# Designing a minibinder against a bacterial DUF86 protein

The target is a bacterial protein containing a DUF86 domain.

Target sequence: MNQKDKTILIKIMDYCLEIKDTHNFFKQNKELFTNEKNGFIYRNSITMPILQIGELSKMLSIEFLNEYTKIPWKMIMRMRDIVAHHYGSLDYEIVWNTSVSDIPELYQGIEEILKE

Its binding site is largely helical. It offers aromatic and hydrophobic side chains (Y15, F25, F26, L32, F40, I41, M48 and P49), the acids E18 and D21, the polar T22, N44 and S45, and K37 in a loop. The binder has 70 residues and faces this site mainly with its first two helices.

Starting binder: MKLSREKKVFFRSVKYFLEMLLERGISPEEAKRYFQQLFSTLDYYGFSREELEYYLKNDDEILAFIRRNA

A model of the two together, with the target as the first chain:
Amino acid sequence: MNQKDKTILIKIMDYCLEIKDTHNFFKQNKELFTNEKNGFIYRNSITMPILQIGELSKMLSIEFLNEYTKIPWKMIMRMRDIVAHHYGSLDYEIVWNTSVSDIPELYQGIEEILKE
Amino acid sequence: MKLSREKKVFFRSVKYFLEMLLERGISPEEAKRYFQQLFSTLDYYGFSREELEYYLKNDDEILAFIRRNA
């Protein structure tokens, strides 16, 4: 793994931690998150880091992506598509599930890679 | 000024939201509604506008956005 890939992974982990901190602040209140009127701050504080994670993942080297296939990098890269539809007709359920399940798994997977 | 971790998390959330509004563009009527709700939310959590603006002190475009809608 080259130094550029390591730097990208660290940035991705930082965004994962921002998502975790956001969920802690809002007490993982799904009802608030999905509320059309009152949930906009919560939703945007989740969707912007998700967008950045997807963009950063696209910058990872081909060599890295071919070596570390346990993480579903192709799906991680498509996280931007989830965010792009968030505003207006987006499935808040998909964004919620991504943020509470997939993001912690991604963090742990990267953490294991960097420890080796 | 020293901001608690809890305030920093909330203010980061506000920053992301305001950045999205600036990128998308909004009408004056939408801005009035969103900022009324934002300021009410600050009051609910006991957070001040001064603290939010301190957090945003290096974000001139966002600061200007807040000030013209205050």

All structures and outcomes here are computed rather than measured, so real binding may differ. Each mutant is made from, and compared with, the template, meaning the best design so far.

## Y45R

What happens when arginine replaces Y45 in the binder's second helix?

Result: Affinity is expected to fall. Y45 rests against target F25, whereas the mutant cannot be placed reliably on the target. A flexible, charged side chain is probably a poorer partner for that phenyl ring than another aromatic is. The template keeps Y45.

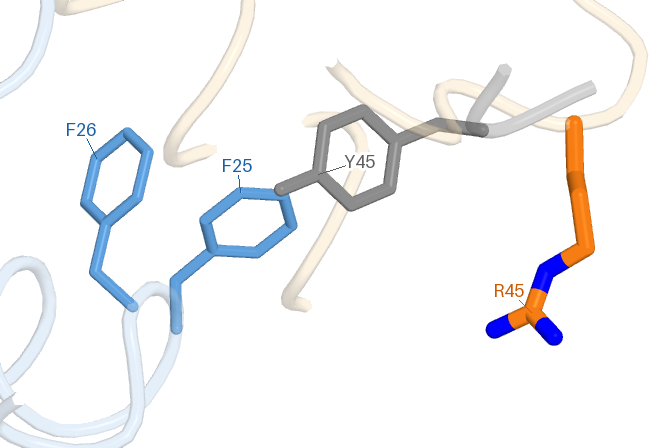
Y45R overlaid on the template's pose near target F25 and F26, with the old side chain gray, the new one orange and target residues blue. Dashes in these pictures mark polar contacts in a single prediction; some don't hold up in repeat predictions, and the text doesn't count them.

## Y16K and Y44Q

How does the binder fare with lysine at 16 in the first helix and glutamine at 44 in the second?

Result: The pair is expected to reduce affinity and is dropped. Binder Y16 hydrogen-bonds to target E18 and lies against M48 and P49, while binder Y44 has no consistent contact. The mutant's pose is uncertain. Losing Y16 is the likelier cause, but this mutant cannot separate the edits.

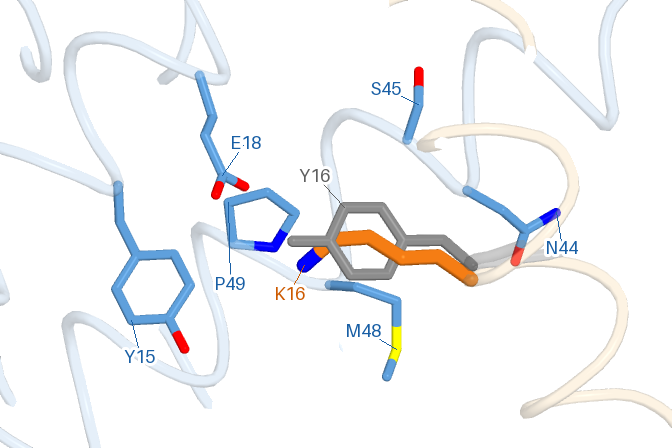
Y16K overlaid on the template's pose among target Y15, E18, N44, S45, M48 and P49.

## Q37N

What follows from shortening Q37, in the binder's second helix, by one carbon?

Result: Weaker binding is expected, so Q37 stays. Glutamine hydrogen-bonds to target N38 and leans on F40, but with asparagine no dependable pose emerges. The amide is retained, which suggests that reach matters here.

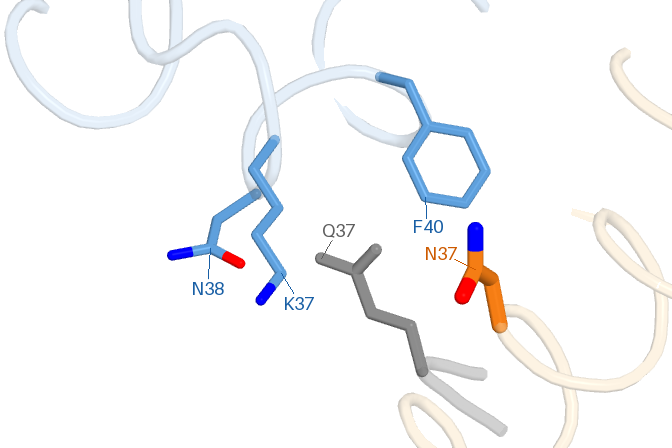
Q37N beside target K37, N38 and F40.

## M20S

What does a small polar residue do in place of M20 in the binder's first helix?

Result: Expected affinity is about the same. Methionine only grazes target N44 and Y87, and serine makes a hydrogen bond to N44 instead. A bond at the edge of an interface may gain little over bonding to water. The template is unchanged.

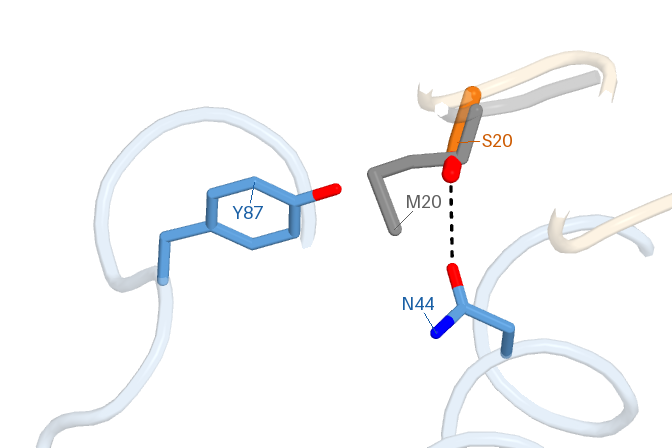
M20S near target N44 and Y87.

## E6A

What is the effect of trimming E6, early in the binder's first helix, to alanine?

Result: This edit is expected to reduce affinity and is not kept. E6 lies against target F25, and the alanine mutant has no well-defined pose. Glutamate's carbon chain may cover part of the ring while its charge stays in water, a combination alanine cannot offer.

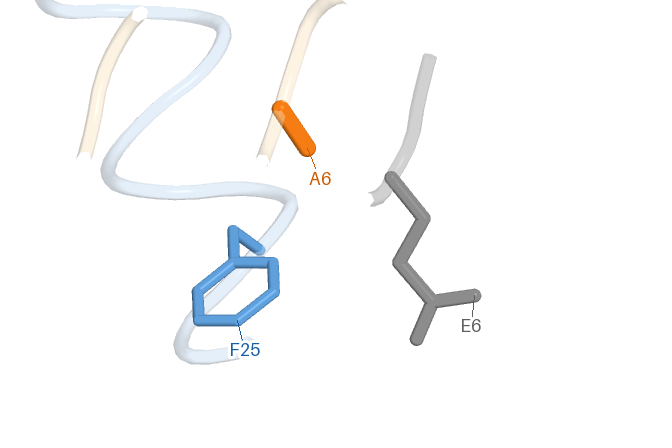
E6A next to target F25.

## M20V

How does valine compare with methionine at binder position 20?

Result: Affinity is expected to decline, and M20 remains. Methionine's light contacts with target N44 and Y87 give way to an uncertain pose. Since serine is tolerated, lost length is an unlikely explanation. Valine's branch next to the backbone may fit this helix poorly.

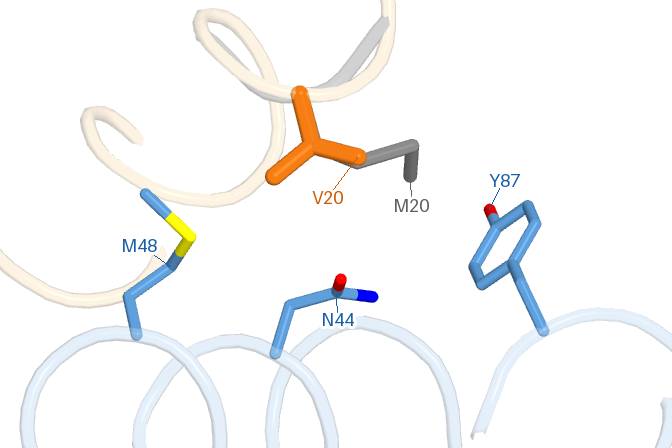
M20V overlaid on the template's pose near target N44, M48 and Y87.

## S13G

What happens when S13, in the middle of the binder's first helix, loses its side chain?

Result: S13G is expected to enhance affinity greatly, and the mutant becomes the template. Serine hydrogen-bonds to target S45, while glycine only brushes I41, N44 and S45. Giving up a hydrogen bond for a residue that usually destabilizes helices looks costly. A plausible inference is that space is tight here, and glycine lets the helix settle more snugly into the site.

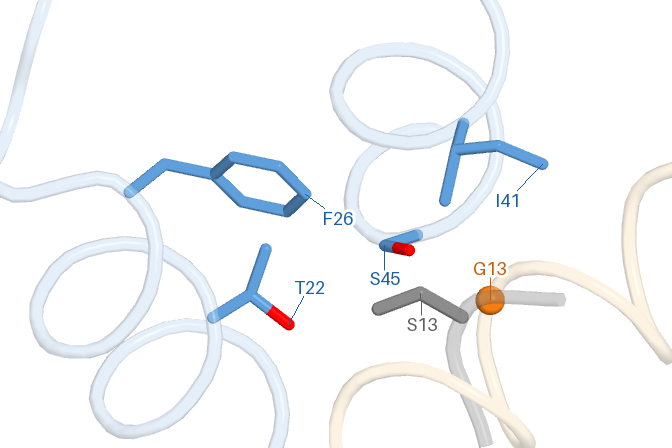
S13G facing target T22, F26, I41 and S45.

## L38A

What does alanine do in place of L38 in the binder's second helix?

Result: A large loss of affinity is expected. Leucine lightly touches target F40 and I41, and alanine keeps only the touch on F40. Binder R24 gains contact with target Y87 and binder T41 with target I41, but binder F17 loses its contact with I41. These shifts suggest that L38 supports the arrangement of the interface around it. It is retained.

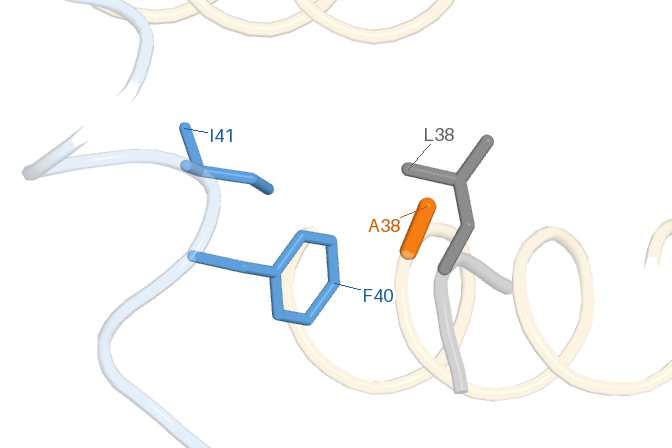
L38A near target F40 and I41.

## Y44Q and F47Y

What comes of pairing glutamine at binder position 44 with tyrosine at 47, in the loop after the second helix?

Result: Together they are expected to enhance affinity, and both enter the template. Position 44 has no lasting target contact with either residue, and Y47 meets target F25 just as F47 does. The contacts do not explain the gain, and neither edit can be credited alone.

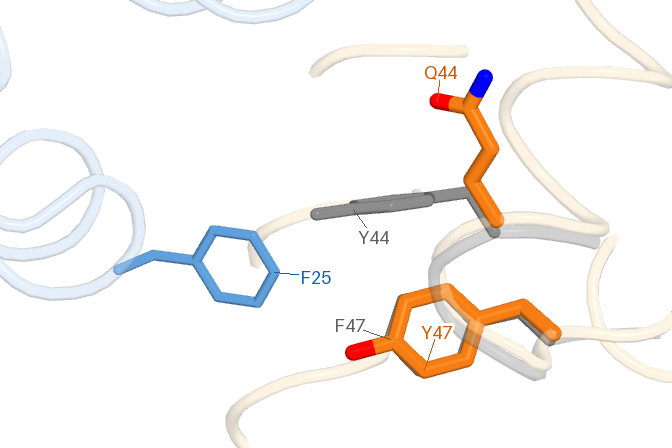
F47Y and Y44Q, shown with target F25.

## F17A

How does the design respond when F17 in the binder's first helix becomes alanine?

Result: Expected affinity drops sharply. Phenylalanine spans target F40, I41 and N44, whereas alanine reaches only N44. Removing the ring probably leaves the hydrophobic patch of F40 and I41 poorly covered. The edit is discarded.

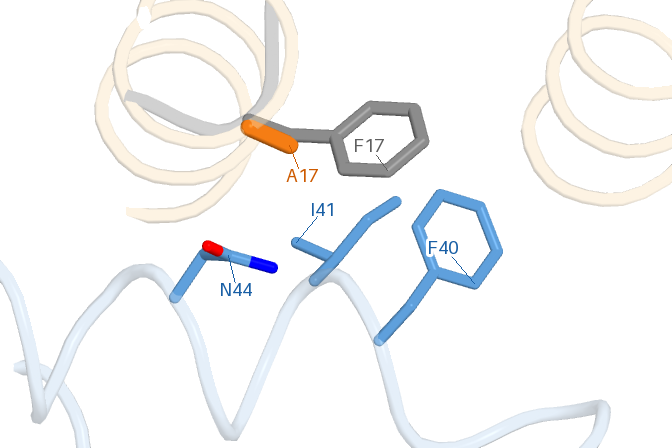
F17A opposite target F40, I41 and N44.

## R12Y

What changes when tyrosine replaces R12 in the binder's first helix?

Result: R12Y is expected to reduce affinity greatly, so R12 stays. Arginine lies along target E18, forms a salt bridge with it and hydrogen-bonds to its backbone. The mutant finds no reliable pose. A rigid, neutral ring cannot form the salt bridge and probably cannot match arginine's other contacts.

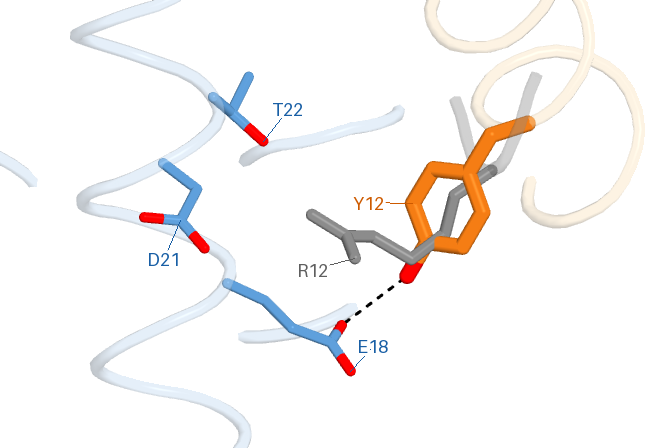
R12Y near target E18, D21 and T22.

## T41I and Y45F

How does the binder's second helix perform with isoleucine at 41 and phenylalanine at 45?

Result: Much weaker binding is expected, and neither edit is kept. Binder T41 only skims target F40, and isoleucine makes fuller contact with it. Binder F45 still meets target F25, as Y45 does. These contacts do not account for the loss. Each edit removes a hydroxyl, but either or both could be responsible.

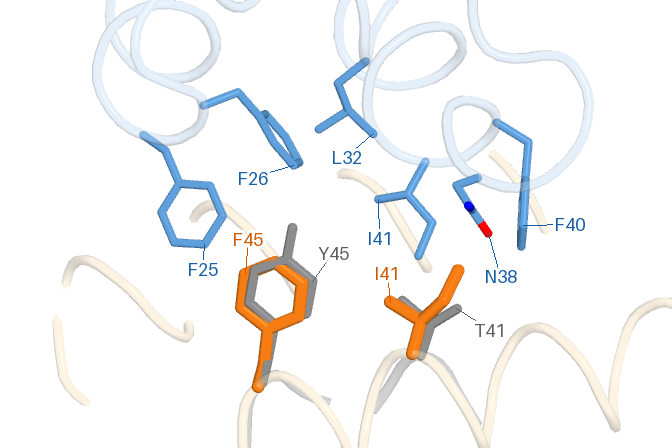
Y45F and T41I with target F25, F26, L32, N38, F40 and I41.

## F17Y

What does adding a hydroxyl to the ring at binder position 17 do?

Result: Affinity is expected to rise, and this mutant is the new template. Tyrosine keeps the contacts with target F40, I41 and N44, and binder T41 now rests against F40 as well. The hydroxyl has no evident hydrogen-bond partner on the target. The gain may come from a slightly better fit around F40, with the ring that alanine lacks still in place.

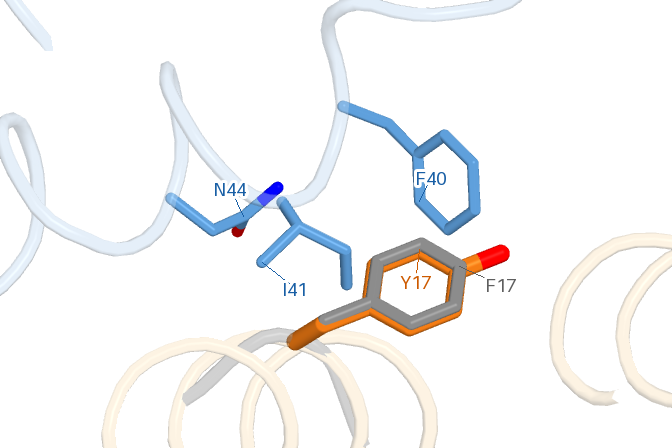
F17Y against target F40, I41 and N44.

## E19F and M20F

What is the effect of phenylalanines at both 19 and 20 in the binder's first helix?

Result: Little change in affinity is expected. Binder E19 and M20 make only glancing contact with target M48 and N44, respectively. In the mutant, F19 sits against M48 and F20 against target H86. Extra contact at this edge seems to bring little net benefit, although opposing effects could cancel. The template stands.

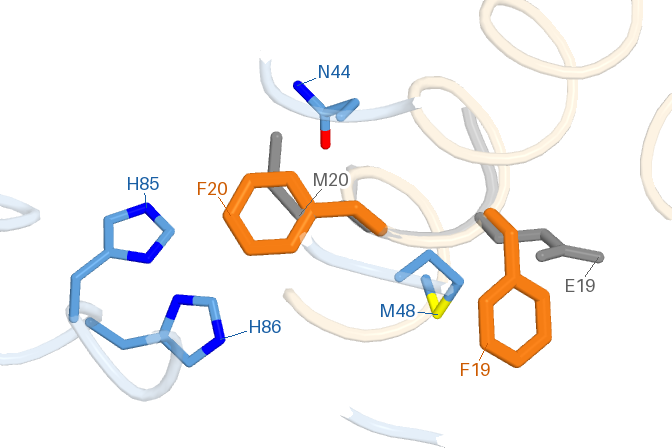
M20F and E19F near target N44, M48, H85 and H86.

## Y16V

How does valine fare in place of binder Y16?

Result: The edit is expected to reduce affinity severely. In this template, tyrosine hydrogen-bonds to target E18 and lies across N44, M48 and P49. With valine, the binder's placement is unresolved. Valine is hydrophobic but has no hydroxyl and is probably too short to cover this surface. Y16 is kept.

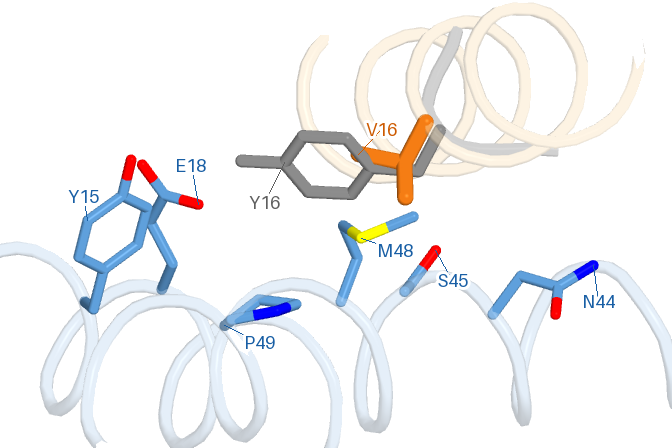
Y16V among target Y15, E18, N44, S45, M48 and P49.

## E6F

What happens with phenylalanine instead of glutamate at binder position 6?

Result: A steep fall in affinity is expected, and E6 remains. The new ring contacts target F25, as glutamate does, but binder Y47 loses its own contact with F25. The two rings may compete for space. Taken with E6A, this suggests that the position suits a side chain that is long, slim and polar at the tip.

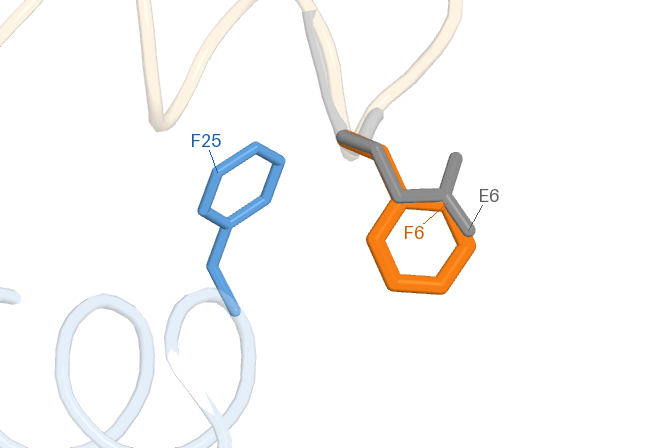
E6F beside target F25.

## G13K

What does lysine do in place of glycine at binder position 13?

Result: Binding is expected to be far weaker. Glycine sits in faint contact with target I41, N44 and S45, and the lysine mutant has no trustworthy pose. This fits the inference from S13G that there is little room here, and burying a charge could add to the cost. G13 stays.

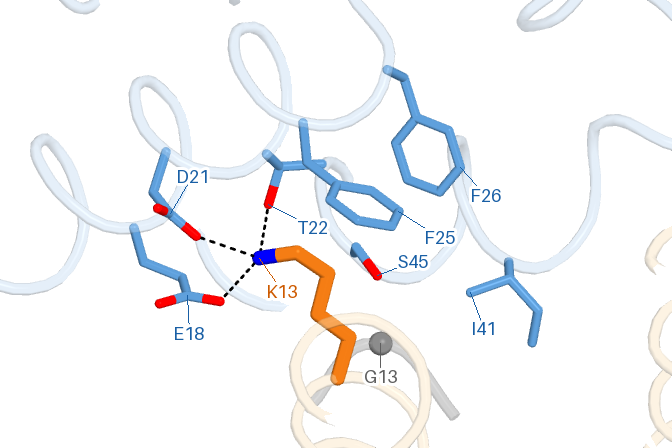
G13K surrounded by target E18, D21, T22, F25, F26, I41 and S45.

## Y16K

How does lysine at binder position 16 perform as a single edit?

Result: On its own, Y16K is expected to reduce affinity greatly, and it is not kept. Lysine replaces tyrosine's hydrogen bond to target E18 with a salt bridge and still meets M48 and P49. However, the contact with N44 disappears, and binder R12 loses its hydrogen bond to the E18 backbone. Lysine may compete with R12, and like valine it lacks tyrosine's broad ring. This supports Y16K as a cause of the loss in the earlier double mutant.

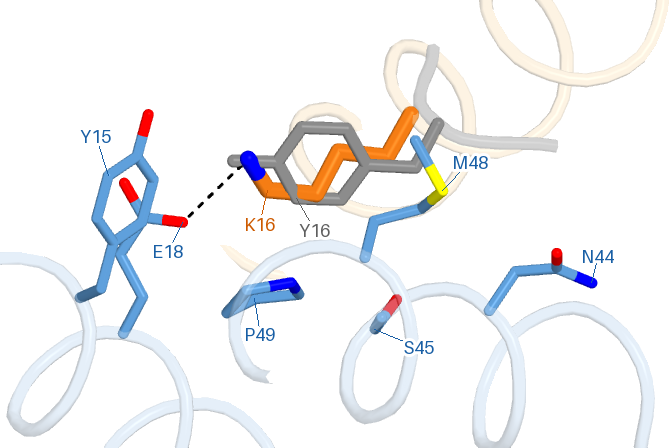
Y16K with target Y15, E18, N44, S45, M48 and P49.

## The best design

The best design carries S13G, F17Y, Y44Q and F47Y. Its modelled interface is confident, and its affinity is expected to be far higher than that of the starting binder.

Final binder: MKLSREKKVFFRGVKYYLEMLLERGISPEEAKRYFQQLFSTLDQYGYSREELEYYLKNDDEILAFIRRNA

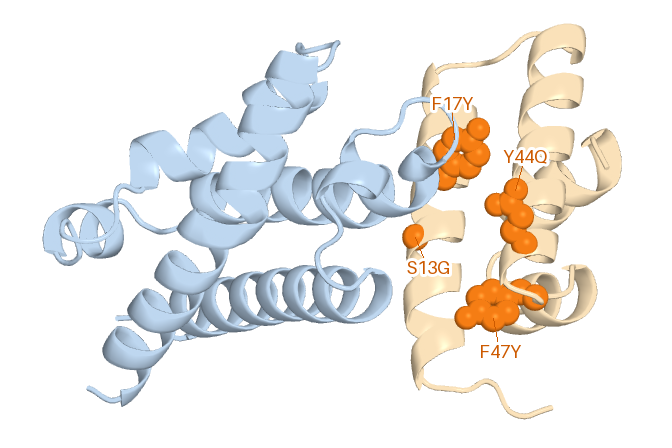
The whole final complex, with the target pale blue, the binder pale orange and the side chains that differ from the start as orange spheres.

## What this target wants from a binder

The predictions favor a first helix with glycine at 13, where even serine does less well, flanked by large side chains. Binder R12 pairs with target E18, while binder Y16 bonds to the same acid and covers N44, M48 and P49. Position 17 needs an aromatic ring, preferably tyrosine, over target F40, I41 and N44. Binder Q37 and T41 also meet F40, with L38 apparently supporting them.

Target F25 is surrounded by binder E6, V9, F10, Y45 and Y47, with glutamate favored at 6 and tyrosine at 45. Y47 is favored together with Q44, though their separate effects are unknown. Binder R5 forms a salt bridge with target D21 and binder V14 contacts I41, but these two positions, like 9 and 10, are untested.

The predictions argue against bulk at 13, alanine or phenylalanine at 6, shorter side chains at 17, 37 or 38, replacing R12 or Y16, arginine at 45, valine at 20, and T41I combined with Y45F. Added contacts at 19 and 20 bring no clear predicted gain. Overall, preserving the fit around target E18, F25 and F40 appears to matter more than adding new contacts.